The starting design is an antibody Fv that sits on a mostly helical face of the RGS domain of human sorting nexin-14.

Target: ELKQIREQQDLLFRFMNFLKQEGAVHVLQFCLTVEEFNDRILRPELSNDEMLSLHEELQKIYKTYCLDESIDKIRFDPFIVEEIQRIAEGPYIDVVKLQTMRCLFEAYEHVLSLLENVFTPMFCHSDEYFRQL

Starting design: VH: QVQLVQSGAEVKKPGASVKVSCKASGYTFTDYYIHWVRQAPGQGLEWVGWIDPESGETFYAQKFRGRVTMTRDTSISTAYMELSRLRSDDTAVYYCARSGYINFGPYFDYWGRGTLVTVSS VL: QAVLTQPPSVSGAPGQRVTISCTGSSSNIGRLNYVHWYQQLPGTAPKLLIYGNNKRPSGVPDRFSGSKSGTSASLAITGLQAEDEADYYCQSGDYRTHRAVFGGGTQLTVL

Predicted structure:
């Protein structure tokens, strides 16, 4: 299971090597990045410095995973990308609107489903998984 | 300073209706959901439903559907919960609470002080 | 329709550590659900104690801590004090409908 892989550093390292071989390491990187973003934005009161920093991080997420010219683009529903774009290209103070918007959560759920239902089963039948430590 | 100020205690007969108000201040009212949670004497917390003050959209716990109506007036930053066809087991303190974060489930960072509704013959 | 199970009561002596469990299912405490905790002192409204599984809002002492594993969550209180005597509720929610689900509550008695 993905949770077991993420909790064991040796398994996580092997999983990342497997994803690199499949050209899909960016899928795990997105998941981890959004999890960290959500933990930060969850805080009940955000300072101006925190809002600026979160807005910059959202801009990086948008550029890395949503733009057509990015090699790490993930194919999300266009409406999800449009909502992310609106916040990323808007004023930094609007980042707090993500607390009640579903766009980033739905992107995260999509990617998590890929990791759990596609890549984890593939990994568990791969040479990387069975390599001895 | 975020505050949720609720209307005063009510005494009602069975079959009547009650409307409880929750006036918000210290933040942008339409940016946060308002939830209603009740607590019967000596009992635990029971979720009643939510309203999105921006759109007016509501969602009610199944137990209360058909008897509860949640509304708001954005011009005075006030949310309302009306419960009809009251029964003695509706006797409880009714709280309003604010939720700004809804992904992975909401949490309530500010609560009103509660409104005691007593239903007795 | 989800139920979170808490012990009805726990007790401890001053200075001791107590834990309060909160057990649910994959639909209410699974990987996609945060668990939050509230303290309710007698005669008062609940107060947010822990949010996002393990985070403390400003003003909550670090002797309160939360954790989540699988479909269970736990609140730990160390250095128990008389003012900790209260009711404690865990809470999760359905992320699709944004509804809240509360545990039955745990009465903490300080001996």
């Amino acid at each position: 299971e993905l949770k077991q892989i993420r909790e064991q550093q040796d398994l996580l390292f092997r999983f990342m090597n497997f994803l690199k071989q499949e050209g899909a390491v960016h899928v795990l990187q997105f998941c981890l990045t959004v999890e960290e973003f959500n933990d930060r934005i969850l805080r009940p009161e955000l300072s101006n410095d925190e809002m600026l920093s979160l807005h910059e991080e959202l801009q990086k997420i948008y550029k890395t995973y949503c733009l057509d010219e990015s090699i790490d683009k993930i194919r999300f529903d266009p409406f999800i990308v449009e909502e992310i774009q609106r916040i990323a290209e808007g004023p930094y103070i609007d980042v707090v609107k993500l607390q009640t918007m579903r766009c980033l959560f739905e992107a995260y759920e999509h990617v998590l489903s890929l990791l759990e239902n596609v890549f984890t089963p593939m990994f568990c039948h791969s040479d990387e998984y069975f390599r001895q430590l | 300073q975020v505050q949720l100020v609720q209307s005063g205690a009510e005494v009602k007969k069975p079959g009547a209706s009650v409307k409880v108000s929750c006036k918000a201040s210290g933040y942008t009212f339409t940016d946060y959901y308002i939830h209603w949670v009740r607590q019967a004497p000596g009992q635990g917390l029971e979720w009643v439903g939510w309203i999105d003050p921006e759109s007016g959209e509501t969602f009610y716990a199944q137990k209360f559907r058909g008897r509860v109506t949640m509304t708001r007036d954005t011009s005075i930053s006030t949310a309302y919960m009306e419960l009809s066809r009251l029964r003695s087991d509706d006797t409880a303190v009714y709280y309003c609470a604010r939720s700004g974060y809804i992904n992975f489930g909401p949490y309530f960072d500010y609560w009103g002080r509660g409104t005691l509704v007593t239903v007795s013959s | 329709q989800a139920v979170l199970t808490q012990p009805p009561s726990v007790s401890g002596a001053p200075g001791q550590r107590v834990t309060i469990s909160c057990t649910g299912s994959s639909s209410n405490i699974g990987r996609l659900n945060y668990v939050h905790w509230y303290q309710q002192l007698p005669g008062t409204a609940p107060k947010l104690l822990i949010y996002g599984n393990n985070k403390r809002p400003s003003g909550v002492p670090d002797r309160f801590s939360g954790s989540k594993s699988g479909t269970s969550a736990s609140l730990a209180i160390t250095g128990l004090q008389a003012e900790d005597e209260a009711d404690y509720y865990c809470q999760s929610g359905d992320y699709r409908t944004h509804r809240a689900v509360f545990g039955g509550g745990t009465q903490l008695t300080v001996l």

Binder residues are marked HC (heavy chain) or LC (light chain), and unmarked residues belong to the target. Numbering is sequential along each chain. Nothing here is measured; all structures and effects are computed predictions.

HC CDR3 spans Leu42, Pro44, the Gln99 to Met101 segment, Phe105 and Tyr108. The LC meets Asp39 and Leu42 to Pro44 on one side, and the helix from Phe105 to Glu116 on the other. Each mutant builds on the current lead, initially this design.

The first mutant is HC Tyr101Leu + LC Arg96Lys. The tyrosine rests against Leu42 and Gln99, and the arginine forms a salt bridge with Glu109. The mutant is predicted to bind far less strongly than the current lead. It cannot be placed reliably, and this result alone does not separate the changes.

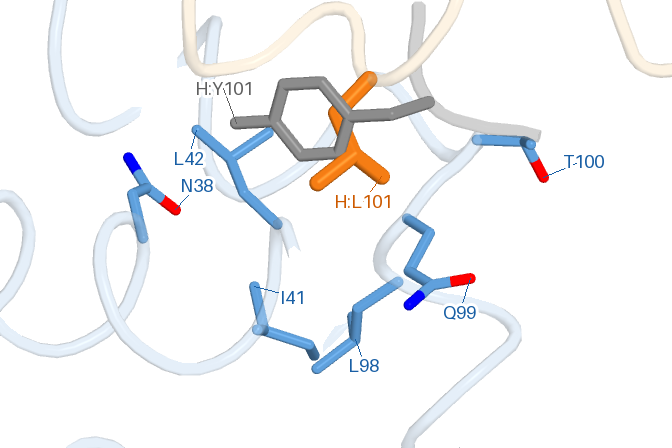
HC Tyr101Leu with Leu42 and Gln99, showing the old side chain in gray, the new in orange and target residues in blue. These views use one predicted model apiece and draw its polar contacts as dashes; only those that persist from model to model count as bonds in the text.

LC Arg96Lys alone replaces the partner of Glu109. This mutant is expected to bind more avidly and becomes the current lead. The lysine's backbone hydrogen-bonds to Arg102, and the salt bridge appears dispensable. The previous loss therefore points to HC Tyr101Leu, perhaps because leucine cannot span Leu42 and Gln99 as the ring does.

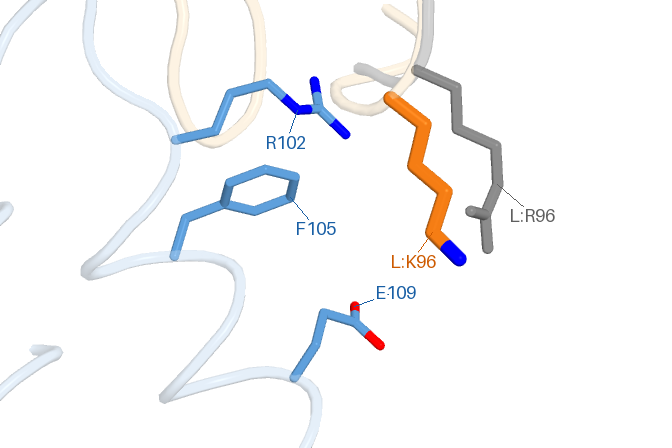
LC Arg96Lys with Arg102, Phe105 and Glu109.

In HC Asn103Leu + HC Tyr107Gln, the original asparagine hydrogen-bonds to the backbone of Leu98, Gln99 and Met101 and touches Phe105. The tyrosine bonds to the Leu42 backbone and covers Leu42 and Pro44. Predicted affinity goes down. The pose shifts: leucine meets Asn38, Phe105 and Tyr108, while glutamine holds Leu42 but not Pro44. HC Asp31 and HC Tyr32 gain contacts, but HC Tyr101 loses its packing and HC Ile102 its bond to Gln99. Losing the asparagine's amide may unseat the loop.

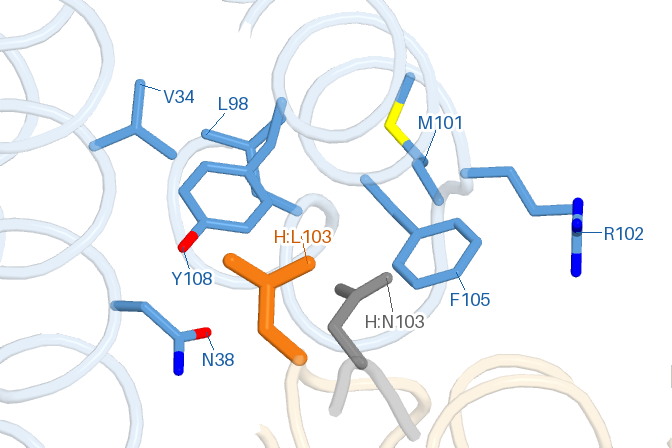
HC Asn103Leu with Asn38, Leu98, Met101, Phe105 and Tyr108.

HC Asn103Ile changes only that backbone-binding asparagine. The mutant is a far weaker predicted hit than the current lead, with no dependable pose. Isoleucine's side chain cannot form hydrogen bonds, which suggests that this exposed target backbone needs a polar partner.

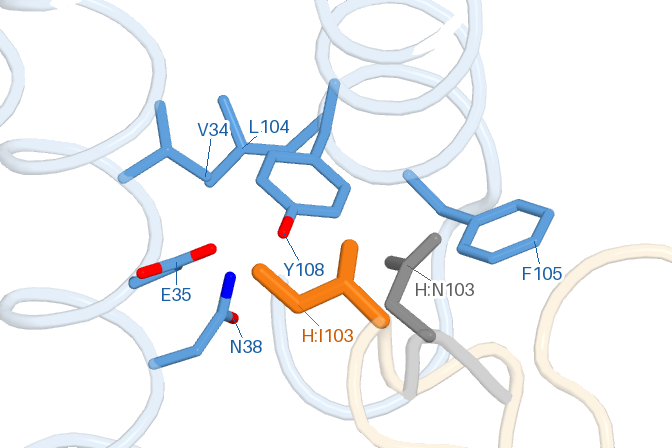
HC Asn103Ile with Asn38, Phe105 and Tyr108, the old binder overlaid on the new pose.

HC Arg98Asn + LC His98Gln replaces an arginine paired with Glu45 and a histidine hydrogen-bonded to Arg102. Modelled binding is far weaker than for the current lead. The docking is uncertain; removing the charge opposite Glu45 may matter, but neither change is tested alone.

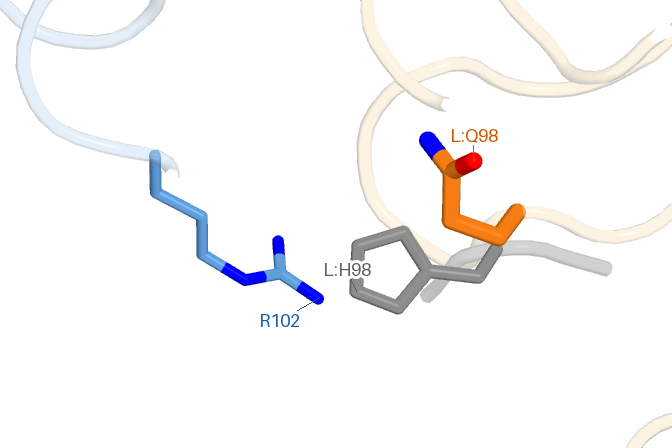
LC His98Gln with Arg102.

HC Asp109Leu + LC Tyr51Asp alters an aspartate that grazes Pro44 and a framework tyrosine lying against Leu42, Arg43 and Pro44. The mutant is expected to bind far less avidly. No clear pose emerges, although the tyrosine's broader contact makes its loss the likelier cause.

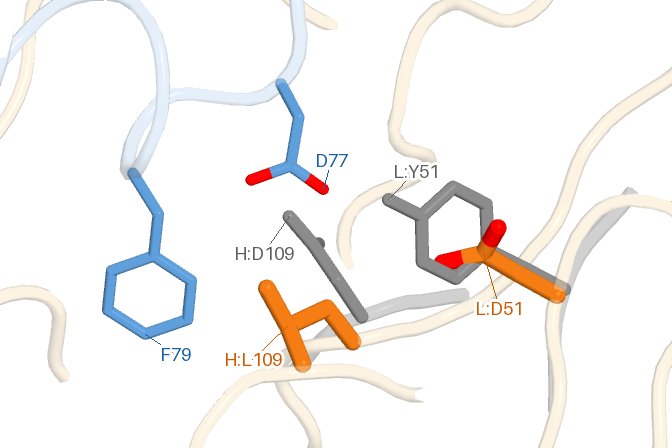
LC Tyr51Asp + HC Asp109Leu with Asp77 and Phe79, the old binder overlaid on the new pose.

LC Tyr51Asp by itself removes the ring covering Leu42 to Pro44. Predicted affinity falls steeply, again without a reliable placement, so this change suffices for a large loss. A short, charged side chain is probably a poor cover for nonpolar leucine and proline.

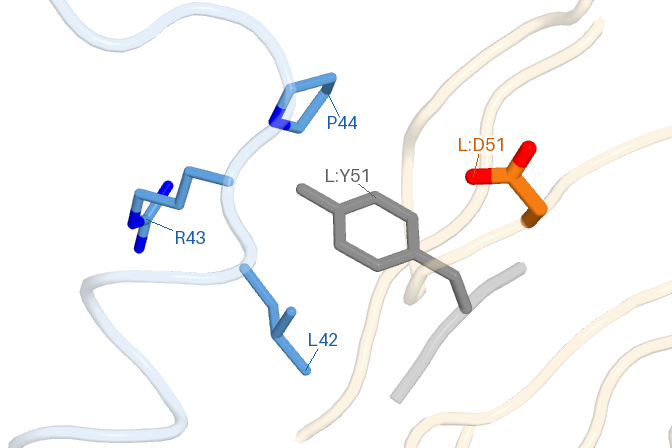
LC Tyr51Asp with Leu42, Arg43 and Pro44.

HC Asp109Trp + LC Lys96Glu replaces the aspartate beside Pro44 and the lysine whose backbone bonds to Arg102. In the prediction, this is probably a weaker hit than the current lead. Tryptophan settles against Pro44, glutamate keeps the backbone bond, and some contacts form elsewhere. However, HC Tyr107 leaves Pro44, LC Arg31 loses its salt bridge to Glu116, and LC Tyr34 loses its bond to Asp39. Crowding at Pro44 or repulsion from Glu109 could contribute.

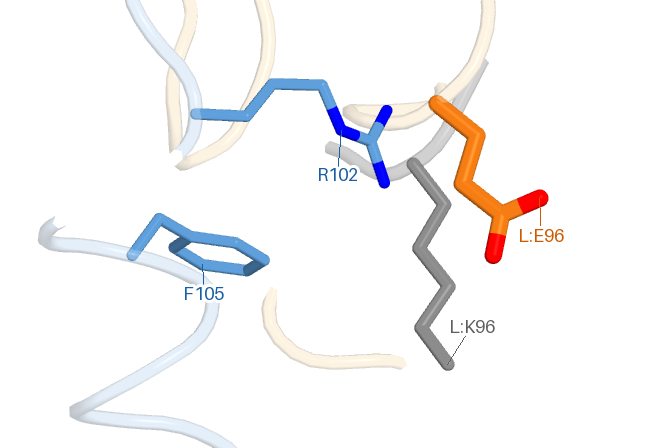
LC Lys96Glu with Arg102 and Phe105.

HC Tyr101Gln + HC Ile102Ala changes the tyrosine on Leu42 and Gln99 and its neighbour, which touches Thr100 and pairs backbone to backbone with Gln99. The mutant is computed to bind far less strongly, and its position is unresolved. Both changes remove nonpolar surface, and the result is consistent with a need for the HC Tyr101 ring.

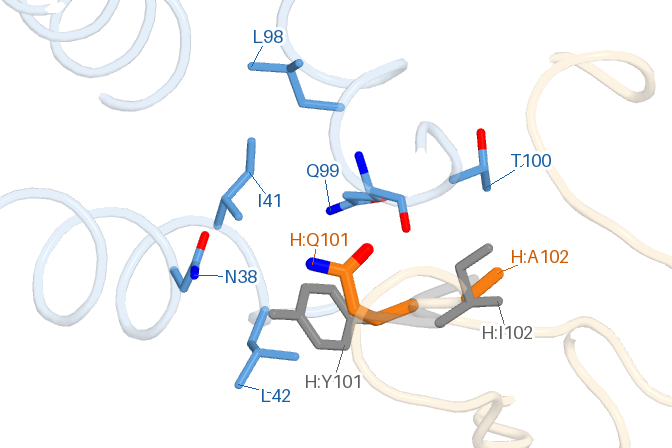
HC Tyr101Gln + HC Ile102Ala with Leu42, Gln99 and Thr100.

HC Ile102Ser + LC Tyr34Lys replaces the same isoleucine on Thr100 and a tyrosine that bonds to Asp39 and leans on Leu42. Binding is expected to be far less avid. There is no trustworthy pose to interpret, but any attraction between lysine and Asp39 apparently fails to offset the lost packing.

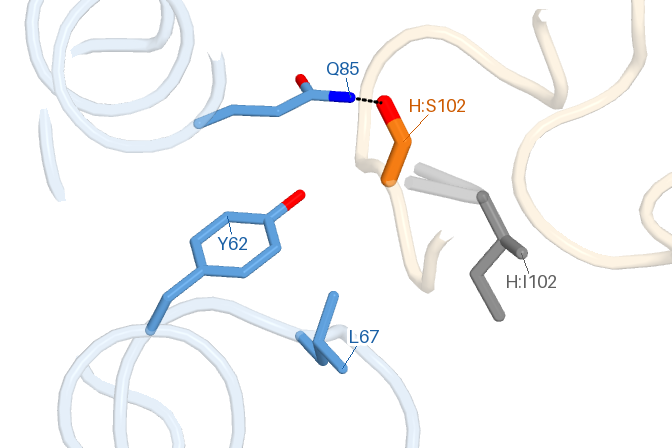
HC Ile102Ser with Tyr62, Leu67 and Gln85, the old binder overlaid on the new pose.

HC Gly100Arg + LC Arg31Phe alters a glycine that only brushes Gln99 and Thr100 and the arginine paired with Glu116. Predicted affinity goes up, and the mutant becomes the current lead. The new arginine hydrogen-bonds to Gln99 and the Val96 backbone and lies along Thr100. The phenylalanine nestles among Leu2, Lys3, Arg6 and Leu112, while the LC Gly70 backbone gains a bond to Glu7. Both changes appear to extend the interface, and either could account for the gain.

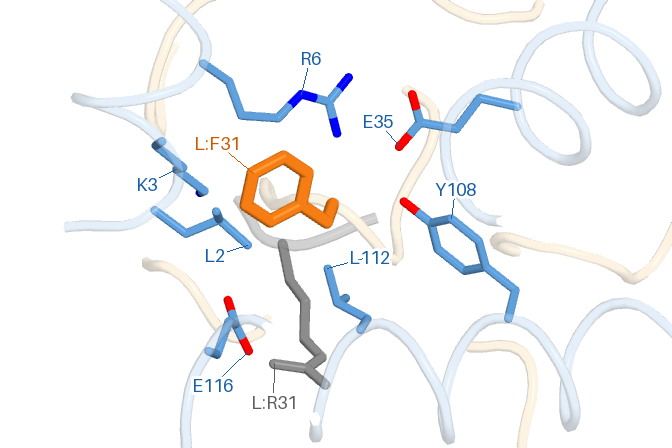
LC Arg31Phe with Leu2, Lys3, Arg6, Leu112 and Glu116.

HC Asp31Met + LC Lys96Asn replaces an aspartate with no persistent target contact and a lysine that, in the current lead, both bonds to Arg102 through its backbone and pairs with Glu109. The mutant is a stronger predicted hit, and both changes carry forward. The asparagine hydrogen-bonds to Arg102, and HC Asn103 regains a bond to the Gln99 backbone. A neutral amide may suit the positive Arg102 better than lysine does. Methionine finds no lasting partner, so contacts do not explain any part it plays.

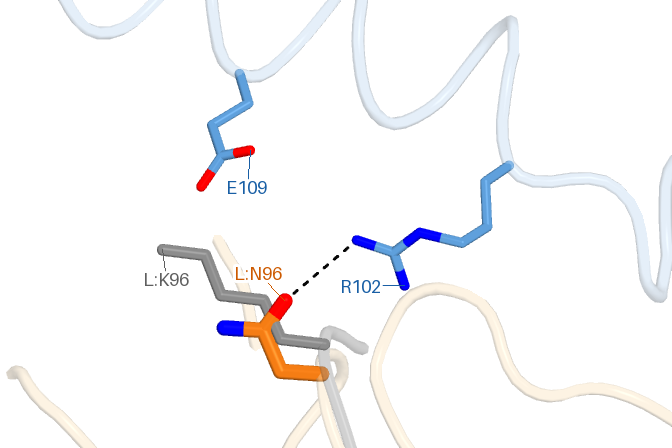
LC Lys96Asn with Arg102 and Glu109.

HC Asn103Leu + HC Tyr107Glu changes the asparagine holding the backbone of Leu98, Gln99 and Met101 and the tyrosine over Leu42 and Pro44. The mutant is predicted to bind far less strongly than the current lead and has no well-defined pose. Lost amide bonds and a charge beside a nonpolar patch are both plausible causes.

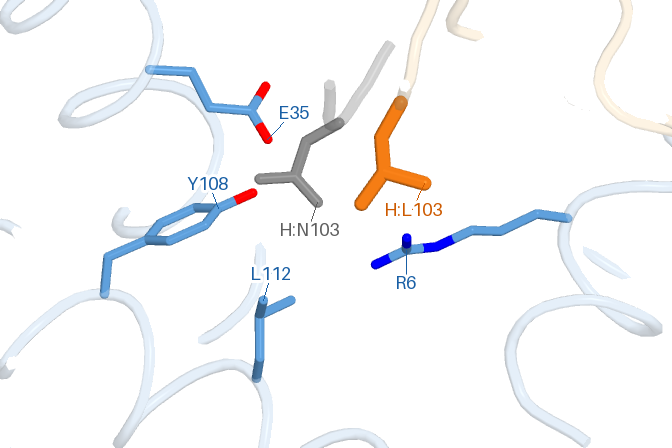
HC Asn103Leu with Arg6, Glu35, Tyr108 and Leu112, the old binder overlaid on the new pose.

LC Tyr51Trp + LC Gly52Leu enlarges the tyrosine against Leu42 to Pro44 and a glycine at the edge of Leu42. This mutant is expected to bind far less avidly. Its placement is uncertain, but the added bulk may not fit against this part of the target.

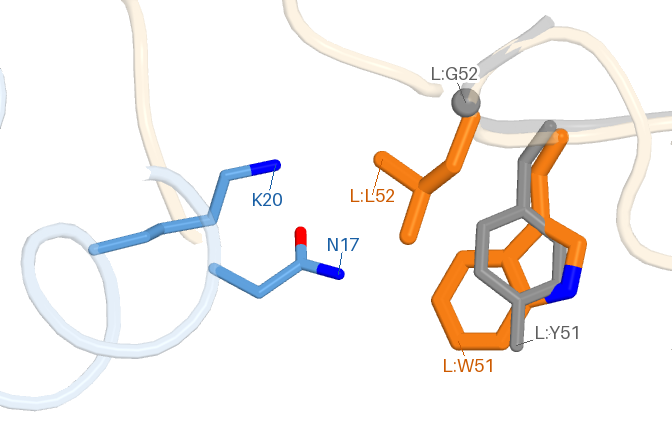
LC Tyr51Trp + LC Gly52Leu with Asn17 and Lys20, the old binder overlaid on the new pose.

The best design overall is HC Asp31Met + HC Gly100Arg + LC Arg31Phe + LC Arg96Asn. It is predicted to bind far better than the starting design, with a confidently modelled interface.

Final design: VH: QVQLVQSGAEVKKPGASVKVSCKASGYTFTMYYIHWVRQAPGQGLEWVGWIDPESGETFYAQKFRGRVTMTRDTSISTAYMELSRLRSDDTAVYYCARSRYINFGPYFDYWGRGTLVTVSS VL: QAVLTQPPSVSGAPGQRVTISCTGSSSNIGFLNYVHWYQQLPGTAPKLLIYGNNKRPSGVPDRFSGSKSGTSASLAITGLQAEDEADYYCQSGDYNTHRAVFGGGTQLTVL

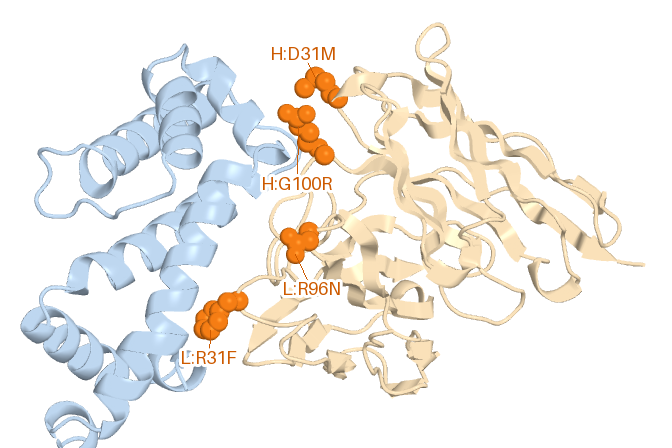
The final complex, with the target pale blue, the binder pale orange and side chains that differ from the start as orange spheres.

The predictions favor aromatic cover of the Leu42 to Pro44 patch by tyrosines at HC 101, HC 107, LC 34 and LC 51. They also favor hydrogen bonds to the target backbone from Val96 to Met101, supplied by HC Arg100, the HC Ile102 backbone and the small amide of HC Asn103. HC Phe104, LC Leu32 and LC Tyr95 gather around Phe105, and LC Lys55 pairs with Asp39, although these positions are untested. At the rim, paired changes support an aromatic ring at LC 31 and a neutral hydrogen-bonding group at LC 96, even at the cost of salt bridges. The predictions disfavor aliphatic side chains at HC 103, smaller or charged replacements for the tyrosines, added bulk at LC 51 and LC 52 together, and the joint replacement of HC Arg98 and LC His98.